Student: The target is a DUF192 domain-containing protein from Actinomycetes: MARWENGAGVLYGAEGGIPLEIAASYRARARGLLGRDGIDGALLLTPASGVHTFRMRFAIDVAYLSRDLTVLAVRTMRPGRLGLPRLRARHVLETEAGAMARWGVRPGLRLGVEVSG

The starting binder is a nanobody, numbered sequentially along its chain: QVQLVESGGGLVQAGGSLRLSCAASGFTISNYLMAWFRRAPGKEREFVAAIFVGSGDTYYADSVKGRFTISRDHAKNTVSLQMNSLRPEDTAVYYCAAFRFIEDGRVLFGELTYWGQGTRVTVSA

Predicted structure:
Amino acid sequence: MARWENGAGVLYGAEGGIPLEIAASYRARARGLLGRDGIDGALLLTPASGVHTFRMRFAIDVAYLSRDLTVLAVRTMRPGRLGLPRLRARHVLETEAGAMARWGVRPGLRLGVEVSG
Amino acid sequence: QVQLVESGGGLVQAGGSLRLSCAASGFTISNYLMAWFRRAPGKEREFVAAIFVGSGDTYYADSVKGRFTISRDHAKNTVSLQMNSLRPEDTAVYYCAAFRFIEDGRVLFGELTYWGQGTRVTVSA
């Protein structure tokens, strides 16, 4: 029983304390980062197995996460791309392009999420 | 039971045209994001073109914009890829894929993705 809700939090496990937005509802996941010119922290889309970047205005890094928040793969996606969804992925994490390398987010890393409220 | 079958591949000279077709059986394409990917020898699959079958919105990789056109046929339950002005670097196996998504959203679900077997396109100099 996955009970994620929209909100804010902190992402742990790689770089200390990354600001996190959580998109769990249908509408929030449909929106994602559309309409924005960037993001300072990370966005967690859950549940999700993949994403596309059609109509996005900036490039992003995408991490595919297992149910327990272990990184399965990381990709950089320019706008206008269709990413391959992954069967084992239950969450997708999005950041600005380059941020995952800077924060050490790589396959095999287990992340943690502390929700606010 | 679900099947995607590509056809229309072959050998063509540079500058020529081919039309690929992808016939779906076991499901109706209306609520899918249908796409073409390709894989050249020694390379990973790369995105070529996609169509949201419901809305008709289309998207293309930069390398094929203006040369390739993806289209849908609801009655035949098919999508097609018209490939014009072909170049030797377009040589690849072309795969049709169907992605189930939340209709107006960015999120895809991997367990609802289907792939065809591929059709080979060879573009000679």
């Amino acid at each position: 029983m996955a009970r994620w809700e929209n909100g804010a939090g902190v992402l742990y496990g790689a770089e200390g304390g990354i600001p996190l937005e959580i998109a769990a509802s249908y509408r929030a996941r449909a929106r994602g980062l559309l309409g924005r010119d960037g993001i300072d922290g990370a966005l967690l889309l859950t549940p999700a197995s993949g994403v596309h970047t059609f109509r996005m205005r900036f490039a992003i890094d995408v991490a595919y996460l297992s149910r327990d928040l272990t990184v399965l793969a990381v990709r950089t996606m320019r706008p206008g791309r269709l990413g391959l969804p992954r069967l084992r992925a239950r969450h997708v994490l999005e950041t600005e392009a380059g941020a995952m390398a800077r924060w050490g987010v790589r396959p095999g890393l287990r992340l943690g999420v502390e929700v606010s409220g | 039971q679900v099947q995607l079958v590509e056809s229309g591949g072959g050998l063509v000279q540079a500058g020529g045209s081919l039309r690929l077709s992808c016939a779906a059986s076991g499901f109706t394409i209306s609520n899918y994001l249908m796409a073409w990917f390709r894989r050249a020898p020694g390379k990973e699959r790369e995105f070529v073109a996609a169509i949201f079958v419901g809305s008709g919105d289309t998207y293309y990789a930069d390398s094929v914009k203006g040369r390739f056109t993806i289209s849908r046929d609801h009655a035949k339950n098919t999508v097609s890829l018209q490939m014009n002005s072909l170049r030797p670097e377009d040589t690849a196996v072309y795969y049709c894929a169907a992605f189930r998504f939340i209709e107006d959203g960015r999120v895809l679900f991997g367990e609802l993705t289907y792939w065809g077997q591929g059709t080979r396109v060879t573009v000679s100099a």

Where do they meet?

Tutor: Mostly at target loops. The binder's CDR3 runs along target S49 to H52, while CDR1, CDR2 and framework residues cover target F54, L82 and L84. All structures and binding effects here are computed, not measured.

Student: Binder G110 makes a backbone hydrogen bond to target S49. Would G110T make the complex more or less stable?

Tutor: More stable, by prediction, so this mutant becomes the reference for comparison. Threonine keeps the bond and rests against target S49, P85, R86 and L87, probably filling space that glycine leaves empty.

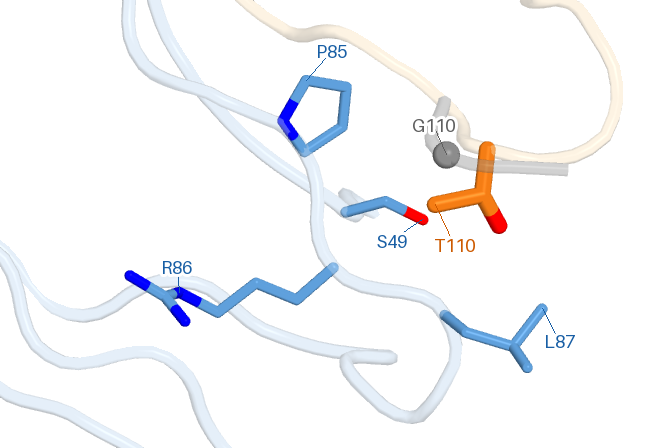
G110T beside target S49, P85, R86 and L87, with the old side chain gray, the new one orange and target residues blue. Here and below, any dashes link polar atoms that lie close in one sampled model; a bond that most other predictions lack is treated as absent in the text.

Student: Binder R106 touches target L34 and pairs backbones with H52. Any binding benefit from R106M?

Tutor: None; it's a predicted liability. Methionine touches target A30, R31 and L34, but the backbone pairing goes, and binder V107 loses its original contacts. Arginine may help hold this loop in place.

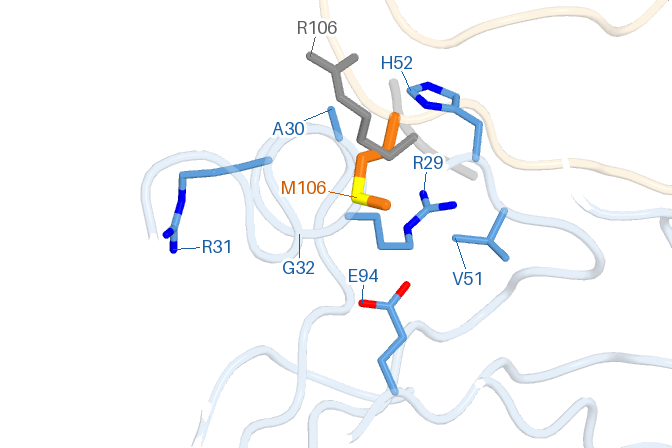
R106M among target A30, R31, H52 and E94.

Student: Binder G105 hydrogen-bonds to target H52 through its backbone. Does G105S make the binder less effective?

Tutor: No, it's predicted to be more effective, and becomes the reference. Serine keeps that bond and adds contact with target A30, suggesting room for a small side chain.

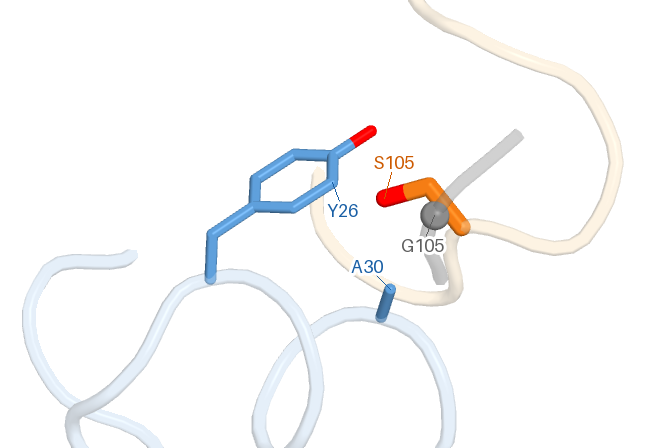
G105S near target Y26 and A30.

Student: Binder Y59 lies against target F54 and G80, while binder D104 grazes target A30. Should I worry about Y59R/D104T?

Tutor: Yes, predicted binding is far worse. The pose shifts, putting arginine against target L84 and threonine against target R55, and binder L33 leaves target F54. Losing the tyrosine ring may unseat the binder, but neither mutation is assessed alone.

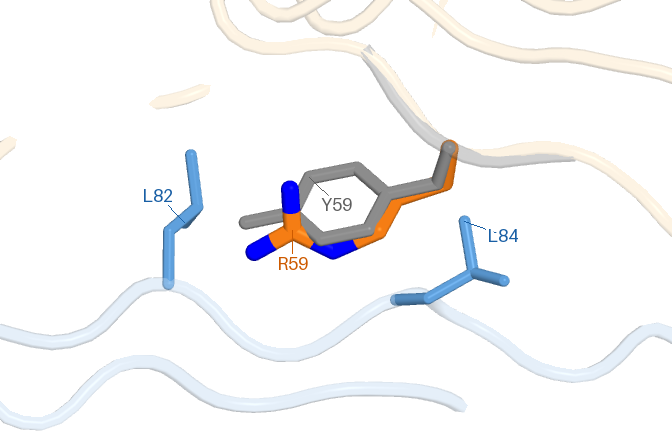
Y59R near target L82 and L84, with the old binder laid onto the new pose.

Student: Binder A50 touches target F54. Does A50V bring stronger binding than the reference?

Tutor: No, modelled binding weakens greatly. Valine still touches F54, but binder L33 loses target L82, and binder E44 loses its salt bridge to target R75. The extra bulk probably disturbs a close fit.

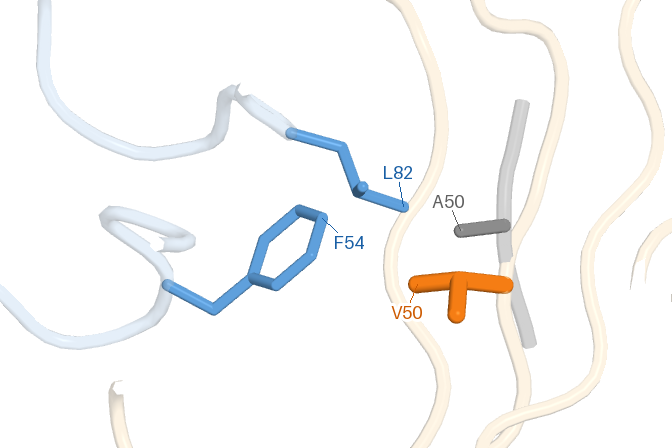
A50V beside target F54 and L82.

Student: Binder F101 touches target H52, and binder F109 touches target P47 and A48. With F101N/F109L, is binding tightened or loosened?

Tutor: Tightened, in the prediction, and both mutations carry forward. Asparagine has no steady target contact, leucine keeps P47 and A48, and the framework gains contacts with target G83 and L84. Shedding bulk may let the binder settle better, though either mutation could be responsible.

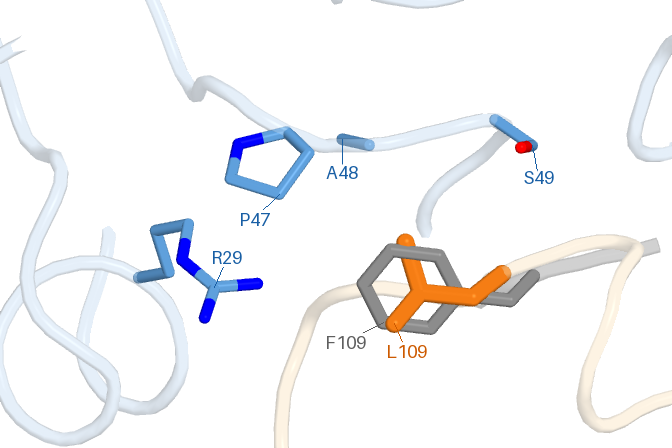
F109L near target P47, A48 and S49.

Student: That leucine neighbors binder T110, which still touches target S49, P85, R86 and L87. Would L109D/T110E make the complex more or less stable?

Tutor: Less stable, as computed. Aspartate only brushes target S49, while glutamate keeps the backbone bond but packs against L87 alone. Lost packing and the cost of stripping water from two acids are plausible causes.

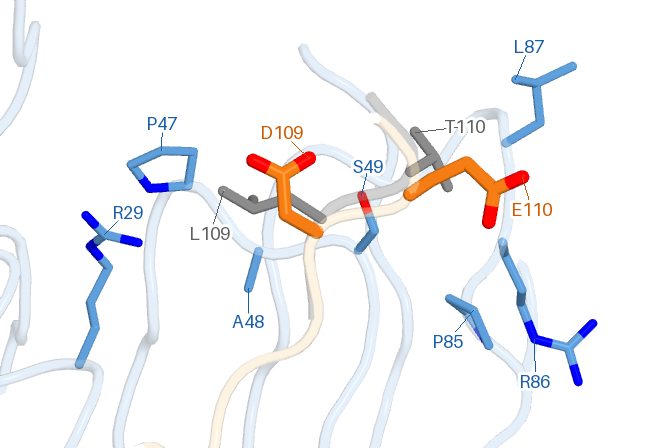
L109D/T110E near target P47, A48, S49 and L87.

Student: Binder F99 sits against target L82 and P85. Any benefit from F99Y?

Tutor: None; predicted binding is worse. Tyrosine keeps both contacts, though binder L109 loses target P47. The contacts explain little, but a hydroxyl may suit this nonpolar patch poorly.

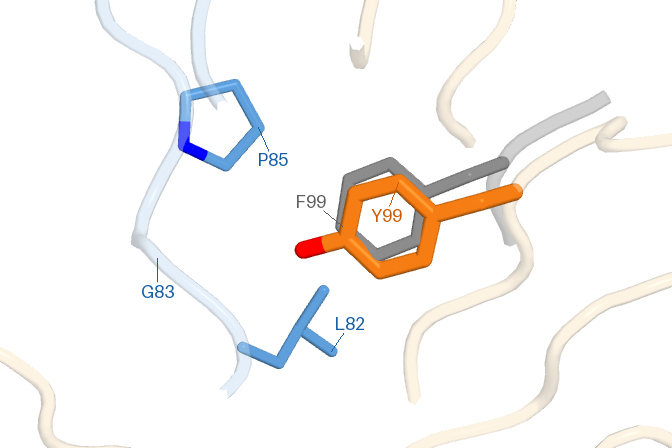
F99Y beside target L82, G83 and P85.

Student: Binder F52 touches target H52 and F54, binder D104 skims target A30, H52 and R55, and binder T110 sits as before. Does F52Y/D104E/T110D render the binder less effective?

Tutor: No, it's predicted to be about equally effective, so the reference stays. Tyrosine hydrogen-bonds to target H52 and glutamate forms a salt bridge with target R55, while aspartate keeps the backbone bond but packs only against L87. Polar gains may offset lost packing.

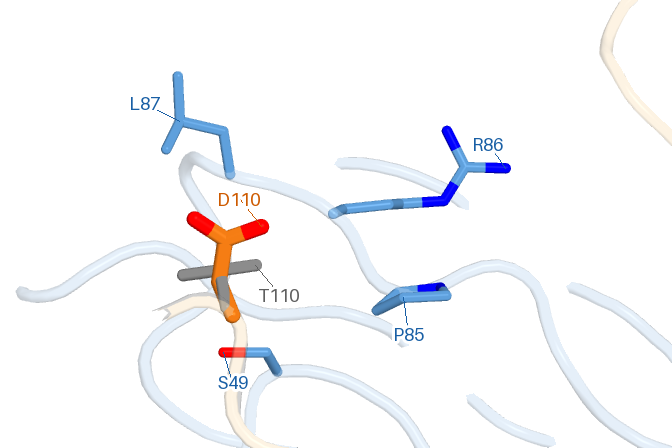
T110D beside target S49, P85, R86 and L87.

Student: F99P replaces the binder's ring against target L82 and P85. Should I worry about binding?

Tutor: Yes, it's expected to worsen. Proline touches target L84 instead, and framework contacts with target G83, L84 and R86 go. It probably lacks the reach to cover L82, and may constrain the backbone.

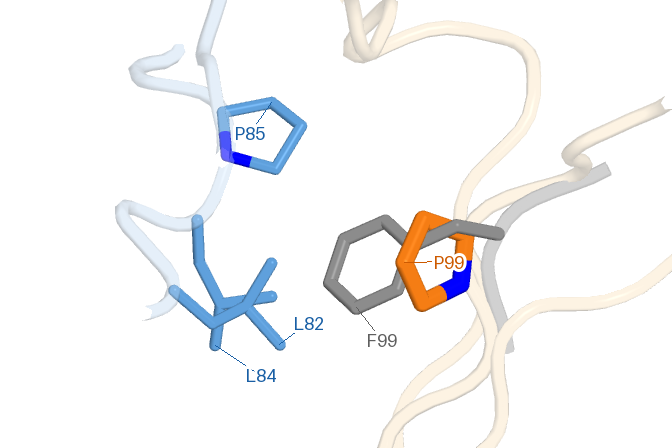
F99P near target L82, L84 and P85.

Student: In the reference, binder S105 and R106 both engage target A30 and H52, and the arginine forms a salt bridge with target E94. Binder T110 still meets target S49 and P85 to L87. Does S105F/R106F/T110Q strengthen binding?

Tutor: No, computed binding is far weaker. The backbone bonds survive and binder F106 makes broad contact, but the salt bridge disappears. Covering target E94 without a countercharge may be costly, although the other mutations could contribute.

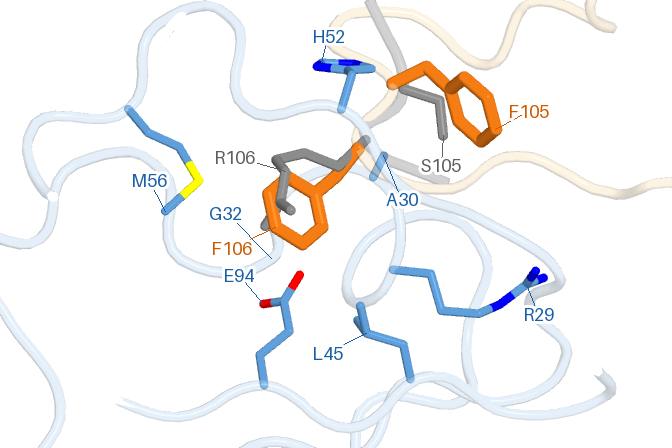
S105F/R106F among target A30, L34, H52, M56 and E94.

Student: Binder L109 rests on target P47 and A48. Does L109S tighten or loosen binding?

Tutor: Seemingly neither, by prediction, so leucine stays. Serine gives up those contacts and just grazes target S49, suggesting that this packing is dispensable.

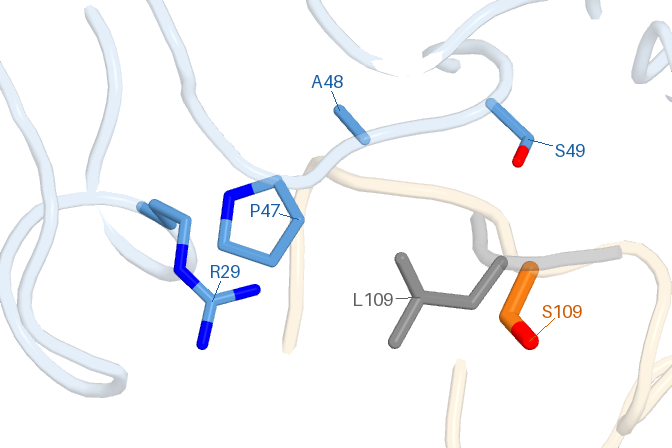
L109S near target P47, A48 and S49.

Student: Binder A35 hardly reaches target L82, binder V107 nestles against target R29, L45 and A48, and binder T110 has its usual contacts. Would A35F/V107Q/T110D make the complex more or less stable?

Tutor: Far less stable, in the prediction. No reliable pose emerges, so there are no contacts to interpret. A large ring at binder position 35 might crowd the interface, but that is conjecture.

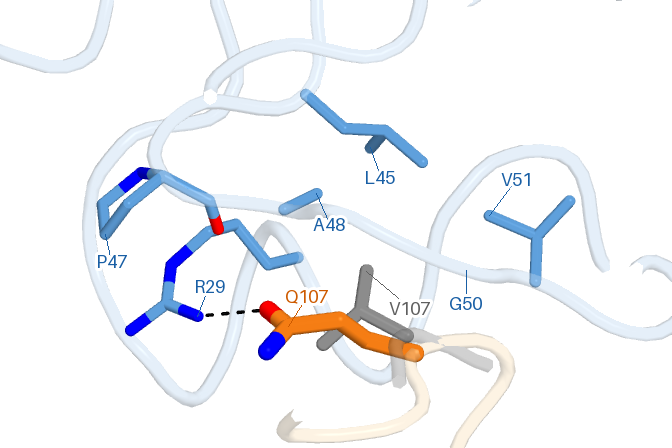
V107Q with target R29, L45 and A48.

Student: Binder D57 forms a salt bridge with target R55, binder I102 brushes target Y26, and binder V107 sits as just described. Any benefit from D57E/I102D/V107Y?

Tutor: No predicted benefit or harm, and the reference stands. Glutamate keeps the bridge, aspartate hydrogen-bonds to target Y26, and tyrosine trades target L45 for Y26 and A30. These exchanges may roughly balance.

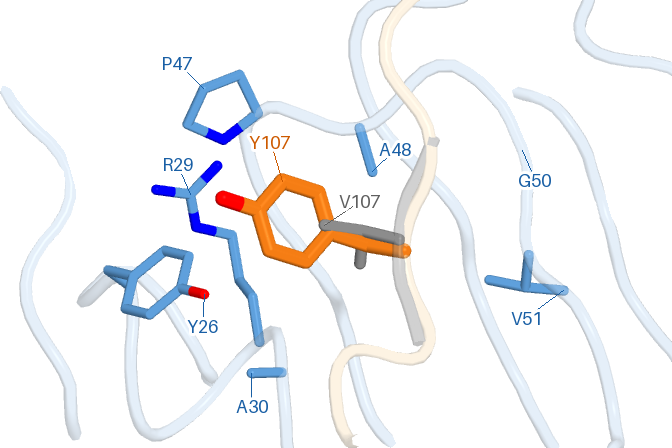
V107Y among target Y26, R29, A30 and A48.

Student: Binder F99 covers target L82 and P85, binder D104 makes only glancing contacts, and binder T110 meets target S49 and P85 to L87. Does F99M/D104Q/T110V make the binder less effective?

Tutor: No, it's predicted to be more effective, and becomes the reference. Methionine keeps target L82, and valine keeps target S49, R86 and L87, though both lose P85. Glutamine hydrogen-bonds to target R55 and, through its backbone, to H52. Those bonds may help, but the contributions can't be separated.

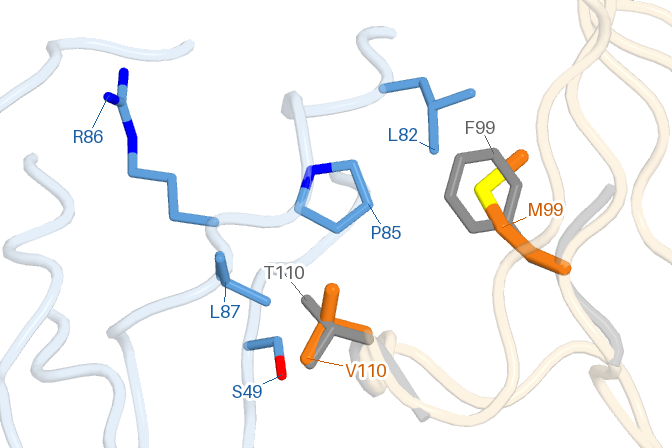
F99M/T110V near target S49, L82, P85, R86 and L87.

Student: Which design ranks highest overall?

Tutor: That one, predicted to bind far better than the start. It carries F99M/F101N/D104Q/G105S/F109L/G110V: QVQLVESGGGLVQAGGSLRLSCAASGFTISNYLMAWFRRAPGKEREFVAAIFVGSGDTYYADSVKGRFTISRDHAKNTVSLQMNSLRPEDTAVYYCAAMRNIEQSRVLLVELTYWGQGTRVTVSA

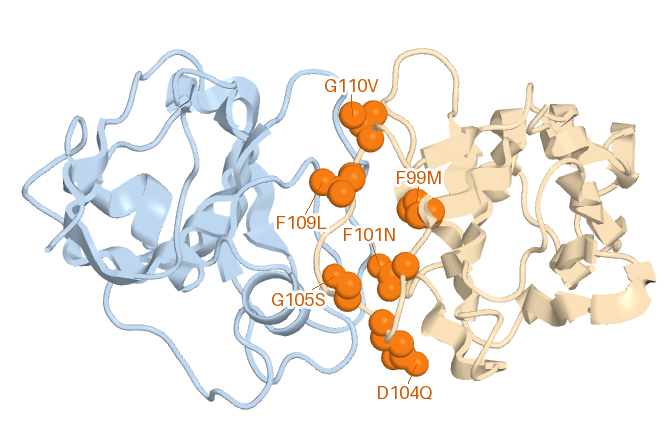
The final complex, with the target pale blue, the binder pale orange and side chains that differ from the start as orange spheres.

Student: So what does this target want from a binder?

Tutor: The predictions favor a CDR3 whose backbone bonds to target A30, S49, G50 and H52, with binder R106 facing target E94. They favor serine over glycine at binder 105 and a compact, branched side chain at 110. The best combination also has nonpolar methionine at 99 and hydrogen-bonding glutamine at 104, while 109 accepts leucine or serine.

They also favor keeping binder L33, F37, F47, F52, Y59 and a small A50 around target F54, L82 and L84. They disfavor extra bulk at binder 50, tyrosine or proline at 99, hydrophobic replacements for R106, and paired acids at 109 and 110.